# Tuning a minibinder against an L,D-transpeptidase, change by change

The target is an L,D-transpeptidase from Amycolatopsis, or possibly one domain of it: MTTAPPPSSVSSAPKPTTSTPKKTTTTPKKTTTKPAASPAVPCTVTEGACVDISAKKAWLLSGGKVVYGPVSITTGRKGYPTPAGTFNVLYKEKMHYSKEFDDAEMPNSVFFYPGDAFHTGSLSTPSHGCVHLSSSASLKFFNTLGVGDPVQVVP

The starting design is a helical minibinder of 63 residues: NEYEEALEFFRENGKPPETREELLEQYLAVMQEAARKRDAKRAQRLAALFFAVAEKKGWKFGQ

The predicted pose of the binder on its target:
């Protein structure tokens, strides 16, 4: 009449307290569709530059981590927006003179779209599409970004 | 001189652009592809050709 013992296998004690947190951290495969690498950066790229137009901030990224920034920027004015999207660094010029704007100086130019570059410029006056950086930030962008590096611009 | 090279590029790749937007469309993919392949000399050359056409046509881009 003593047929009770079959359920003992169900009560396996959860002794692996150390394994519970590890297993949840090892199953991020389902979340591979989550683009955000870091909550402090609004971009999905893991390398290159991230530009947040509405926040007026930019960052440099490497290996999915912020390696420089946030830094303050200004971008294109109404009617001359900085293009949103994911681009690549096209070319760099240590000093660029804009023929379109009376030989205006564009120090440390890093072009990511035809006619639009990161460069030293006013942080208080919107551009005609370029991403203005301080002198020190533009130098860092210039020295860090290379041709082909991603540049993601979010509205 | 760079304008003449730009004209040759267009003759090899279609027709010269008649609008600012056509110039952007024709160059954007080619310039981005060269940059993705890390061909910095080609990417910079294509950008120089782009601005040579823009300057000749009086089309303004960026700053």
């Amino acid at each position: 009449m003593t047929t009770a013992p079959p359920p003992s296998s169900v009560s396996s004690a959860p002794k692996p307290t150390t394994s519970t947190p590890k297993k949840t951290t090892t199953t991020p495969k389902k979340t591979t569709t989550k683009p955000a690498a870091s909550p402090a950066v609004p971009c999905t790229v893991t390398e290159g530059a991230c530009v947040d137009i509405s926040a007026k901030k930019a960052w440099l990224l490497s290996g999915g981590k912020v390696v420089y920034g946030p830094v303050s920027i200004t971008t294109g004015r109404k009617g001359y927006p900085t293009p949103a999207g994911t681009f690549n660094v096209l070319y760099k010029e240590k000093m660029h003179y804009s023929k379109e704007f009376d030989d205006a100086e564009m120090p440390n130019s890093v072009f990511f779209y035809p006619g639009d570059a990161f460069h030293t410029g006013s942080l208080s006056t919107p551009s005609h599409g370029c991403v203005h950086l301080s002198s020190s930030a533009s130098l860092k962008f210039f020295n860090t970004l290379g041709v082909g590096d991603p540049v993601q611009v979010v509205p | 001189n760079e304008y003449e090279e730009a004209l040759e590029f267009f003759r090899e790749n279609g027709k010269p652009p008649e609008t600012r937007e056509e110039l952007l469309e024709q160059y954007l993919a080619v310039m981005q592809e060269a940059a993705r392949k890390r061909d910095a000399k080609r990417a910079q050359r294509l950008a120089a050709l782009f601005f040579a056409v823009a300057e000749k046509k009086g089309w303004k881009f960026g700053q």

The target site combines strands and loops. The strands carry L90, Y91, H96, Y113 and H132, among others, while the loops include Y80, K99 to F101, P114, G115, S127 to C130 and V147.

All structures and binding effects here are computed, so however plausible they sound, none has been measured. Each candidate is made from the best design so far, called the reference, and compared with it. The first reference is the starting design, which has no reliable modelled position on the target.

## Candidate 1

Q: With F to H at position 51 and Q to S at position 63, is this a better predicted binder than the reference?

A: No, they are about on par, so the reference stays. Position 51 in helix 3 gets a more polar ring, and the binder's last residue gets shorter. Neither design docks convincingly, so there are no contacts to compare.

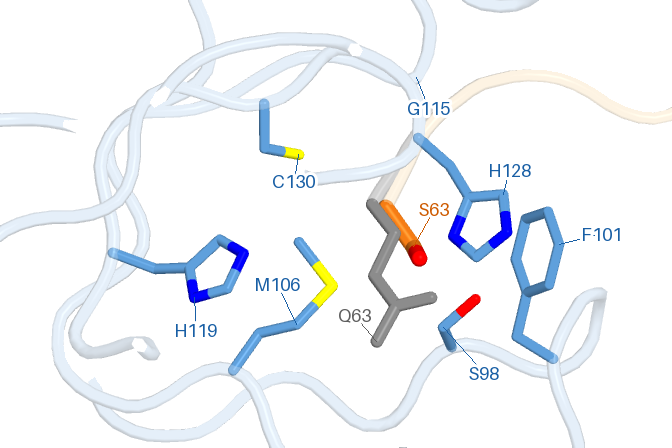
Q to S at position 63 near target F101, H119 and H128, with the old side chain gray, the new one orange and target residues blue. Only one of the repeated predictions is pictured each time, with dashes for its possible hydrogen bonds; a bond that most other predictions lack is treated as absent in the text.

## Candidate 2

Q: Do R to M at position 38 and F to K at position 50 help, hurt or leave predicted binding alone?

A: They hurt, and both are dropped. The loop before helix 3 loses a positive charge, while the helix gains one in place of an aromatic ring. With the placement still uncertain, neither change can be singled out.

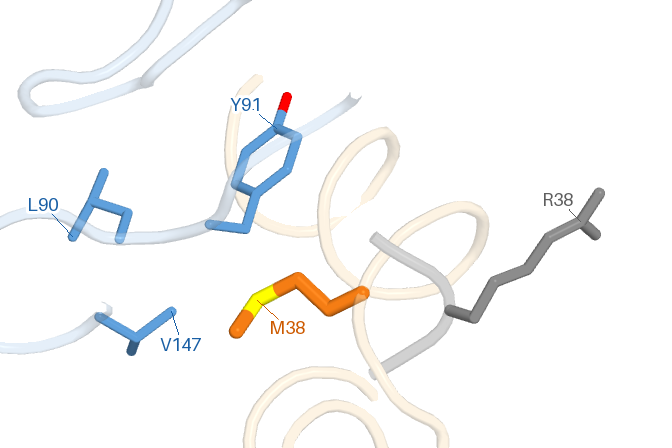
R to M at position 38 with target L90, Y91 and V147, the old binder overlaid on the new pose.

## Candidate 3

Q: Do A to Y at position 40 and W to G at position 59 reduce predicted affinity?

A: Yes, they reduce it. Helix 3 gains a bulky ring, and the binder's tail trades its tryptophan for flexible glycine. That might loosen the tail, but no dependable contacts support an explanation.

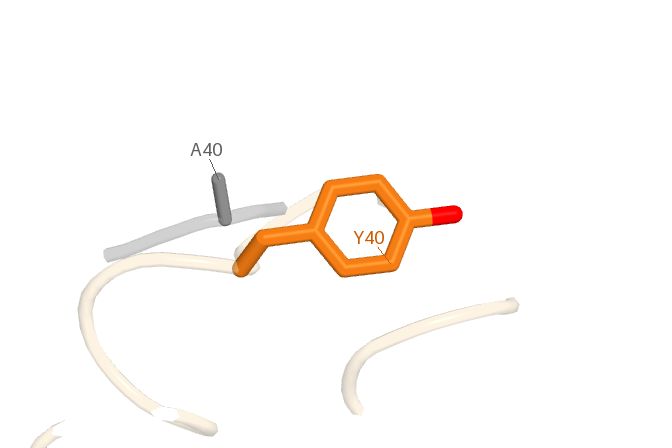
A to Y at position 40, the old binder overlaid on the new pose, with no target residue close enough to draw.

## Candidate 4

Q: How does M to R at position 31 alter the modelled interaction?

A: It diminishes it, so M31 stays. A flexible, oily side chain in helix 2 becomes a charged one. Burying a charge is costly, which could matter here, although neither design settles on the target well enough to tell.

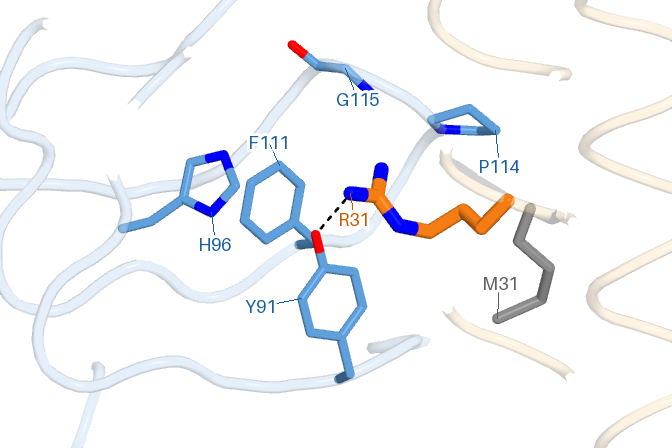
M to R at position 31 with target Y91, F111 and P114, the old binder overlaid on the new pose.

## Candidate 5

Q: Is predicted binding lower or higher after R to H at position 36 and W to R at position 59?

A: Lower. Helix 2 gives up a positive charge and the tail gains one, with the docking still unresolved. Both candidates that remove binder W59 fare worse, but each carries a second change, so the tryptophan's value is unproven.

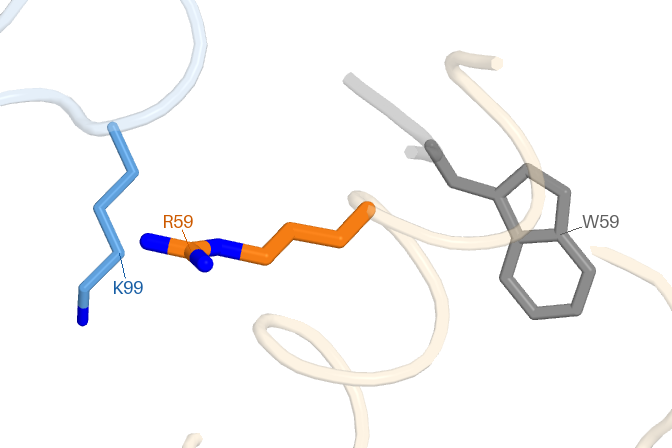
W to R at position 59, shown with target K99.

## Candidate 6

Q: Can a variant with Q to K at position 44 and F to Y at position 61 out-bind the reference in the model?

A: No, it roughly ties, and the reference is unchanged. The variant does find a position: its K44, in helix 3, grazes target Y91, and its Y61, in the tail, brushes target E100, F101 and G115. Such light contact apparently adds little.

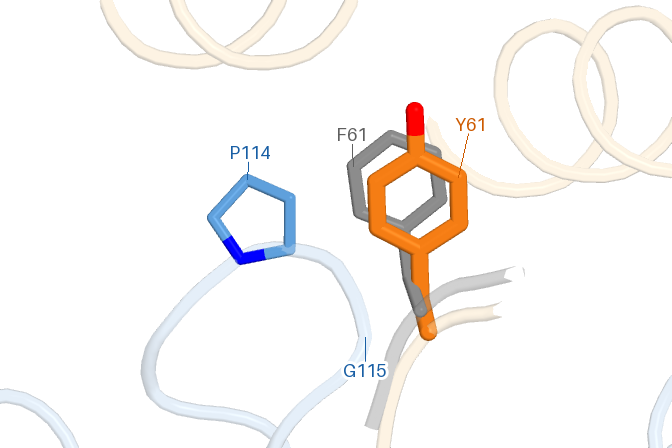
F to Y at position 61, shown with target P114 and G115.

## Candidate 7

Q: Is the version with Q to D at position 32 and Q to D at position 44 a better predicted binder?

A: No, it is a poorer one. Helices 2 and 3 each gain a short acidic side chain. Aspartate tends to destabilize helices, a possible cause, but there is no trustworthy interface to inspect.

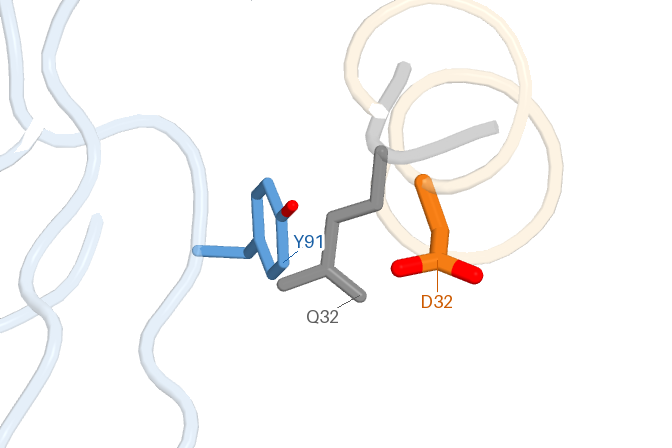
Q to D at position 32 with target Y91, the old binder overlaid on the new pose.

## Candidate 8

Q: How do M to E at position 31 and F to Y at position 50 rate: helpful, harmful or neutral?

A: Harmful, by prediction. Helix 2 gains an acid and helix 3 a hydroxyl, and the binder remains unplaced. Both charges have now fared badly at position 31, which suggests a preference for a nonpolar residue, though the tyrosine could share the blame here.

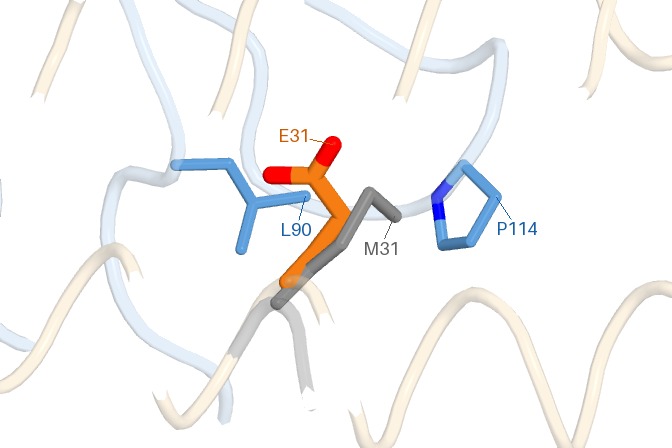
M to E at position 31, shown with target L90 and P114.

## Candidate 9

Q: Does F to N at position 51 reduce predicted affinity?

A: No, it leaves it about as is, and the reference stays. A small amide replaces the ring in helix 3 without producing a clear binding mode. As in candidate 1, this design seems not to depend on its F51.

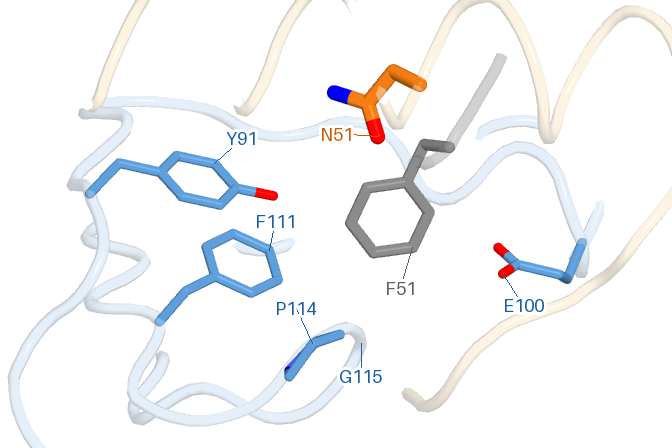
F to N at position 51, shown with target Y91, E100 and F111.

## Candidate 10

Q: What do L to F at position 24 and A to K at position 47 do to the modelled interaction?

A: They weaken it. Both side chains grow, one into an aromatic ring on helix 2 and the other into a long cation on helix 3. Crowding is conceivable, but the docking is too uncertain to show it.

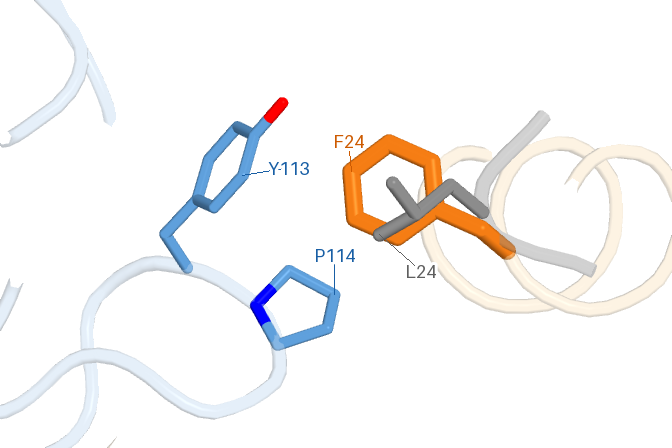
L to F at position 24, shown with target Y113 and P114.

## Candidate 11

Q: After A to W at position 43, is predicted binding lower or higher?

A: Lower, so the alanine stays. The change swaps a methyl group early in helix 3 for the largest side chain available. The extra hydrophobic surface fails to anchor the binder, and no contacts explain the loss.

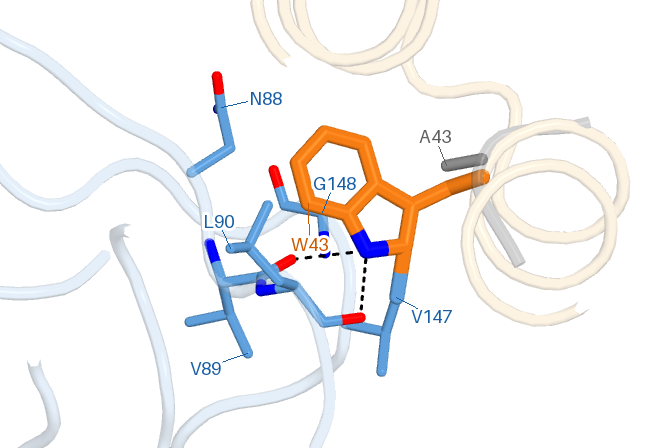
A to W at position 43 with target N88, L90 and V147, the old binder overlaid on the new pose.

## Candidate 12

Q: Can A to W at position 47 with F to Q at position 61 beat the reference on predicted binding?

A: No, it falls short. Helix 3 gains bulk and the tail loses a ring, again without a credible placement. Position 47 may need to stay small, though both larger residues tried there come with another change.

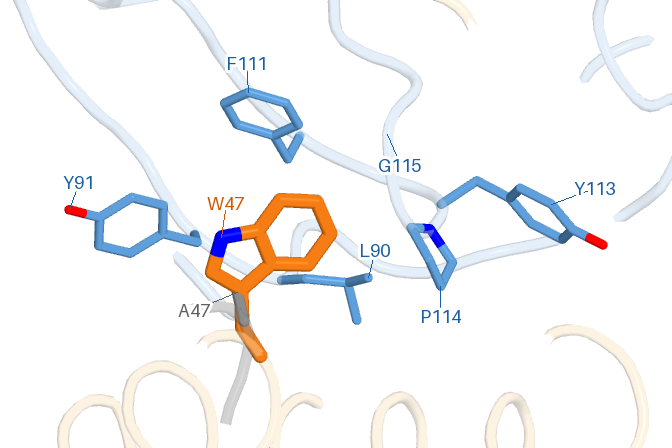
A to W at position 47, shown with target L90, Y91 and P114.

## Candidate 13

Q: Does Y to M at position 27 make a better predicted binder than the reference?

A: Yes, a far better one, and it becomes the reference. The binder now takes up a defined position, in which M27 on helix 2 just reaches target P114. So faint a contact hardly explains the gain. Perhaps flexible methionine lets the helices arrange themselves in a way the rigid tyrosine hinders.

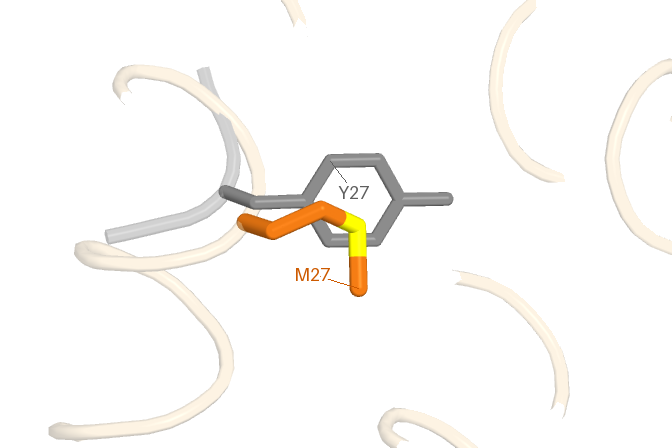
Y to M at position 27, with no target residue close enough to draw.

## Candidate 14

Q: Is L to V at position 24 predicted to help, hurt or be neutral?

A: It helps, and V24 joins M27 in the reference. The old leucine in helix 2 rests on target P114, whereas valine rests on both Y113 and P114. In the tail, binder F61 gains a backbone hydrogen bond to target S98 and contact with G115.

The shorter side chain may let the binder sit closer. That fits the poor showing of phenylalanine here in candidate 10, although that change is not tested alone.

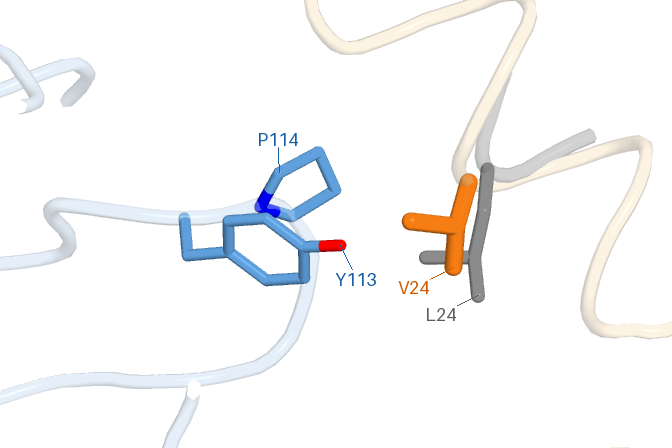
L to V at position 24, shown with target Y113 and P114.

## Candidate 15

Q: Do L to Y at position 28 and F to E at position 51 reduce predicted affinity?

A: No, they raise it greatly, and both enter the reference. On helix 2, L28 lies against target Y113 and P114. The broader tyrosine keeps those contacts and reaches target L90 too.

On helix 3, F51 leans on target H96 and F111. Glutamate gives up F111, lies along H96 and K99, and hydrogen-bonds to H96 and the K99 backbone. It also sits near the like charge of target E100, a possible cost. Histidine and asparagine bring no gain at position 51, but they are tried in a design without a settled position.

Elsewhere, binder R20, M27 and R38 now nestle against target Y80, P114 and V147, respectively. Binder R36 loses a hydrogen bond to target N88, R38 a salt bridge to target D149, and K60 its packing against target E100. Wider nonpolar cover and the new hydrogen bonds plausibly outweigh these losses, but neither change can take sole credit.

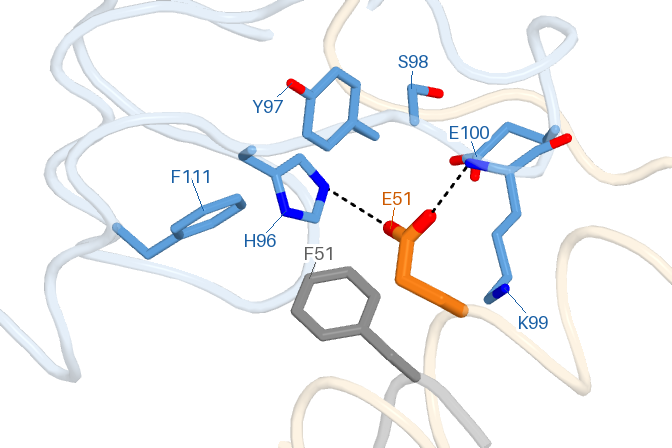
F to E at position 51, shown with target H96, K99, E100 and F111.

## Candidate 16

Q: How does K to Y at position 60 alter the predicted interaction?

A: It diminishes it sharply, so K60 stays. This tail lysine lies against target Y80, F101 and H128 and hydrogen-bonds to the backbone of target E100. Tyrosine only rests on E100.

Binder R20 also loses target Y80, and binder M27 and M31 lose target P114. New hydrogen bonds from binder Q32, E51 and the Q63 backbone to target N88, Y91 and S127, respectively, do not compensate. Lysine's slender chain and terminal amine seem to fit among the target's rings in a way a stiff ring cannot.

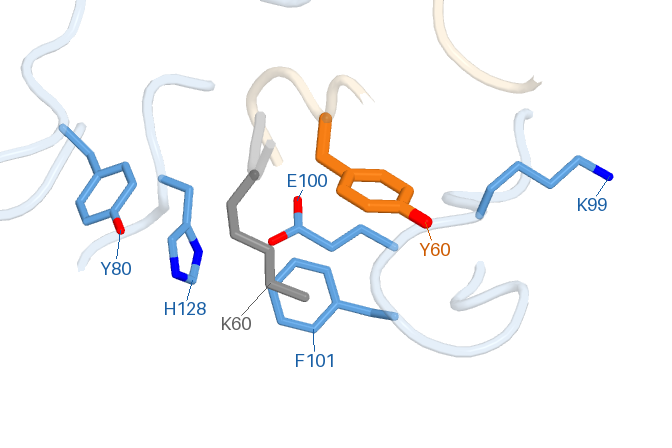
K to Y at position 60, shown with target Y80, E100, F101 and H128.

## Candidate 17

Q: Is modelled binding lower or higher after F to K at position 50?

A: Far lower, and the change is discarded. F50 in helix 3 covers target P114 and G115, and with lysine the binder no longer docks reliably. Proline and glycine offer a ring a close-fitting surface but have no charge to pair with lysine. The paired changes in candidates 2 and 8, which replace F50 with lysine and tyrosine, are consistent with a preference for a fully nonpolar ring.

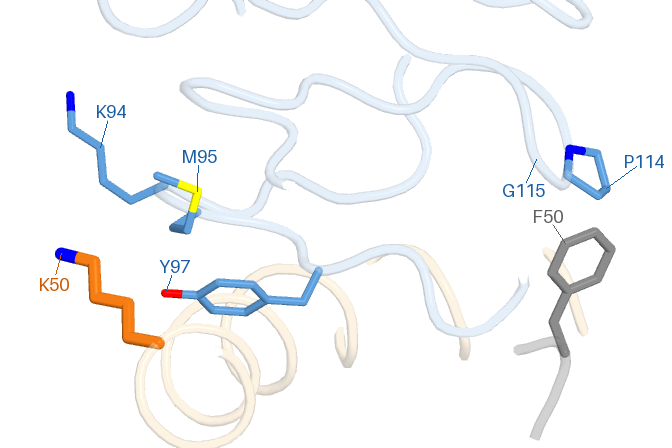
F to K at position 50 with target Y97, P114 and G115, the variant overlaid on the earlier design's pose.

## Candidate 18

Q: Can the variant with A to I at position 35 out-bind the reference in the model?

A: No, it falls short, and A35 stays. This helix 2 alanine touches target L90. Isoleucine touches both L90 and V147, but binder R38 loses its packing against target V147 and its hydrogen bond to that residue's backbone. The larger side chain appears to displace a more useful neighbour.

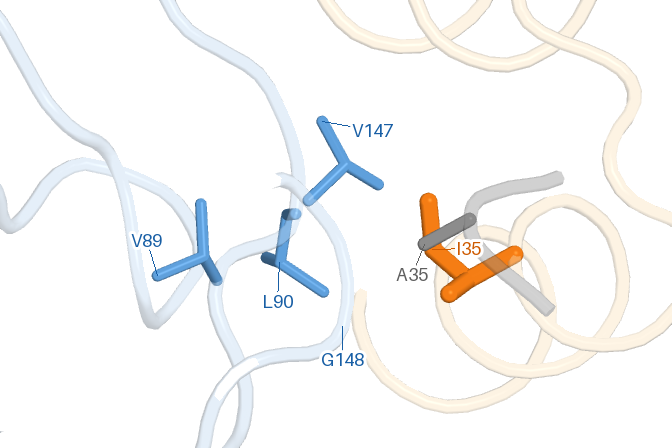
A to I at position 35, shown with target L90 and V147.

## What this target wants from a binder

The best design overall is candidate 15, with a confidently modelled interface and far better predicted binding than the start. It carries L to V at position 24, Y to M at position 27, L to Y at position 28 and F to E at position 51: NEYEEALEFFRENGKPPETREELVEQMYAVMQEAARKRDAKRAQRLAALFEAVAEKKGWKFGQ

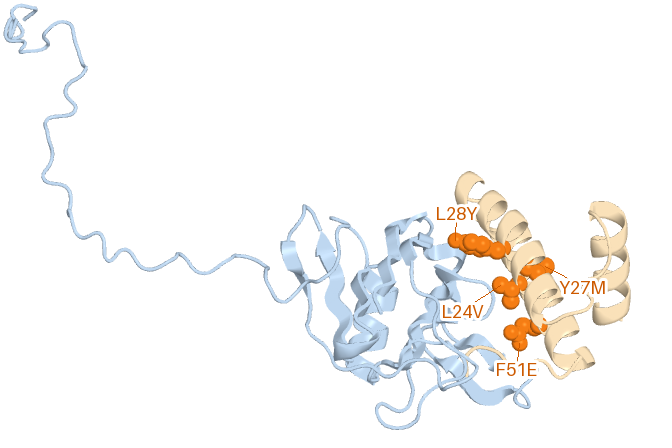
The final complex, with the target pale blue, the binder pale orange and side chains that differ from the start as orange spheres.

The predictions favor a largely nonpolar face over target L90, Y91, Y113, P114 and G115. On the binder, that means compact valine at 24, flexible methionine at 27 and 31, and rings at 28 and 50. Small alanines suit position 35, beside target L90, and probably 47, beside target Y91.

Around that face, the favored design makes polar contacts. Binder E51 hydrogen-bonds to target H96 and the K99 backbone, binder E2 forms a salt bridge with target K99, and binder R38 holds the backbone of target V147. The tail needs a long, slim lysine at 60. The backbone of binder residues 61 to 63 hydrogen-bonds to target E100, G115, H128 to C130 and H132.

The predictions argue against charge at binder positions 31 and 50, tyrosine at 27 or 60, and extra bulk at 35 or 43. In these models, an added contact is worth having only if the surrounding residues stay well seated.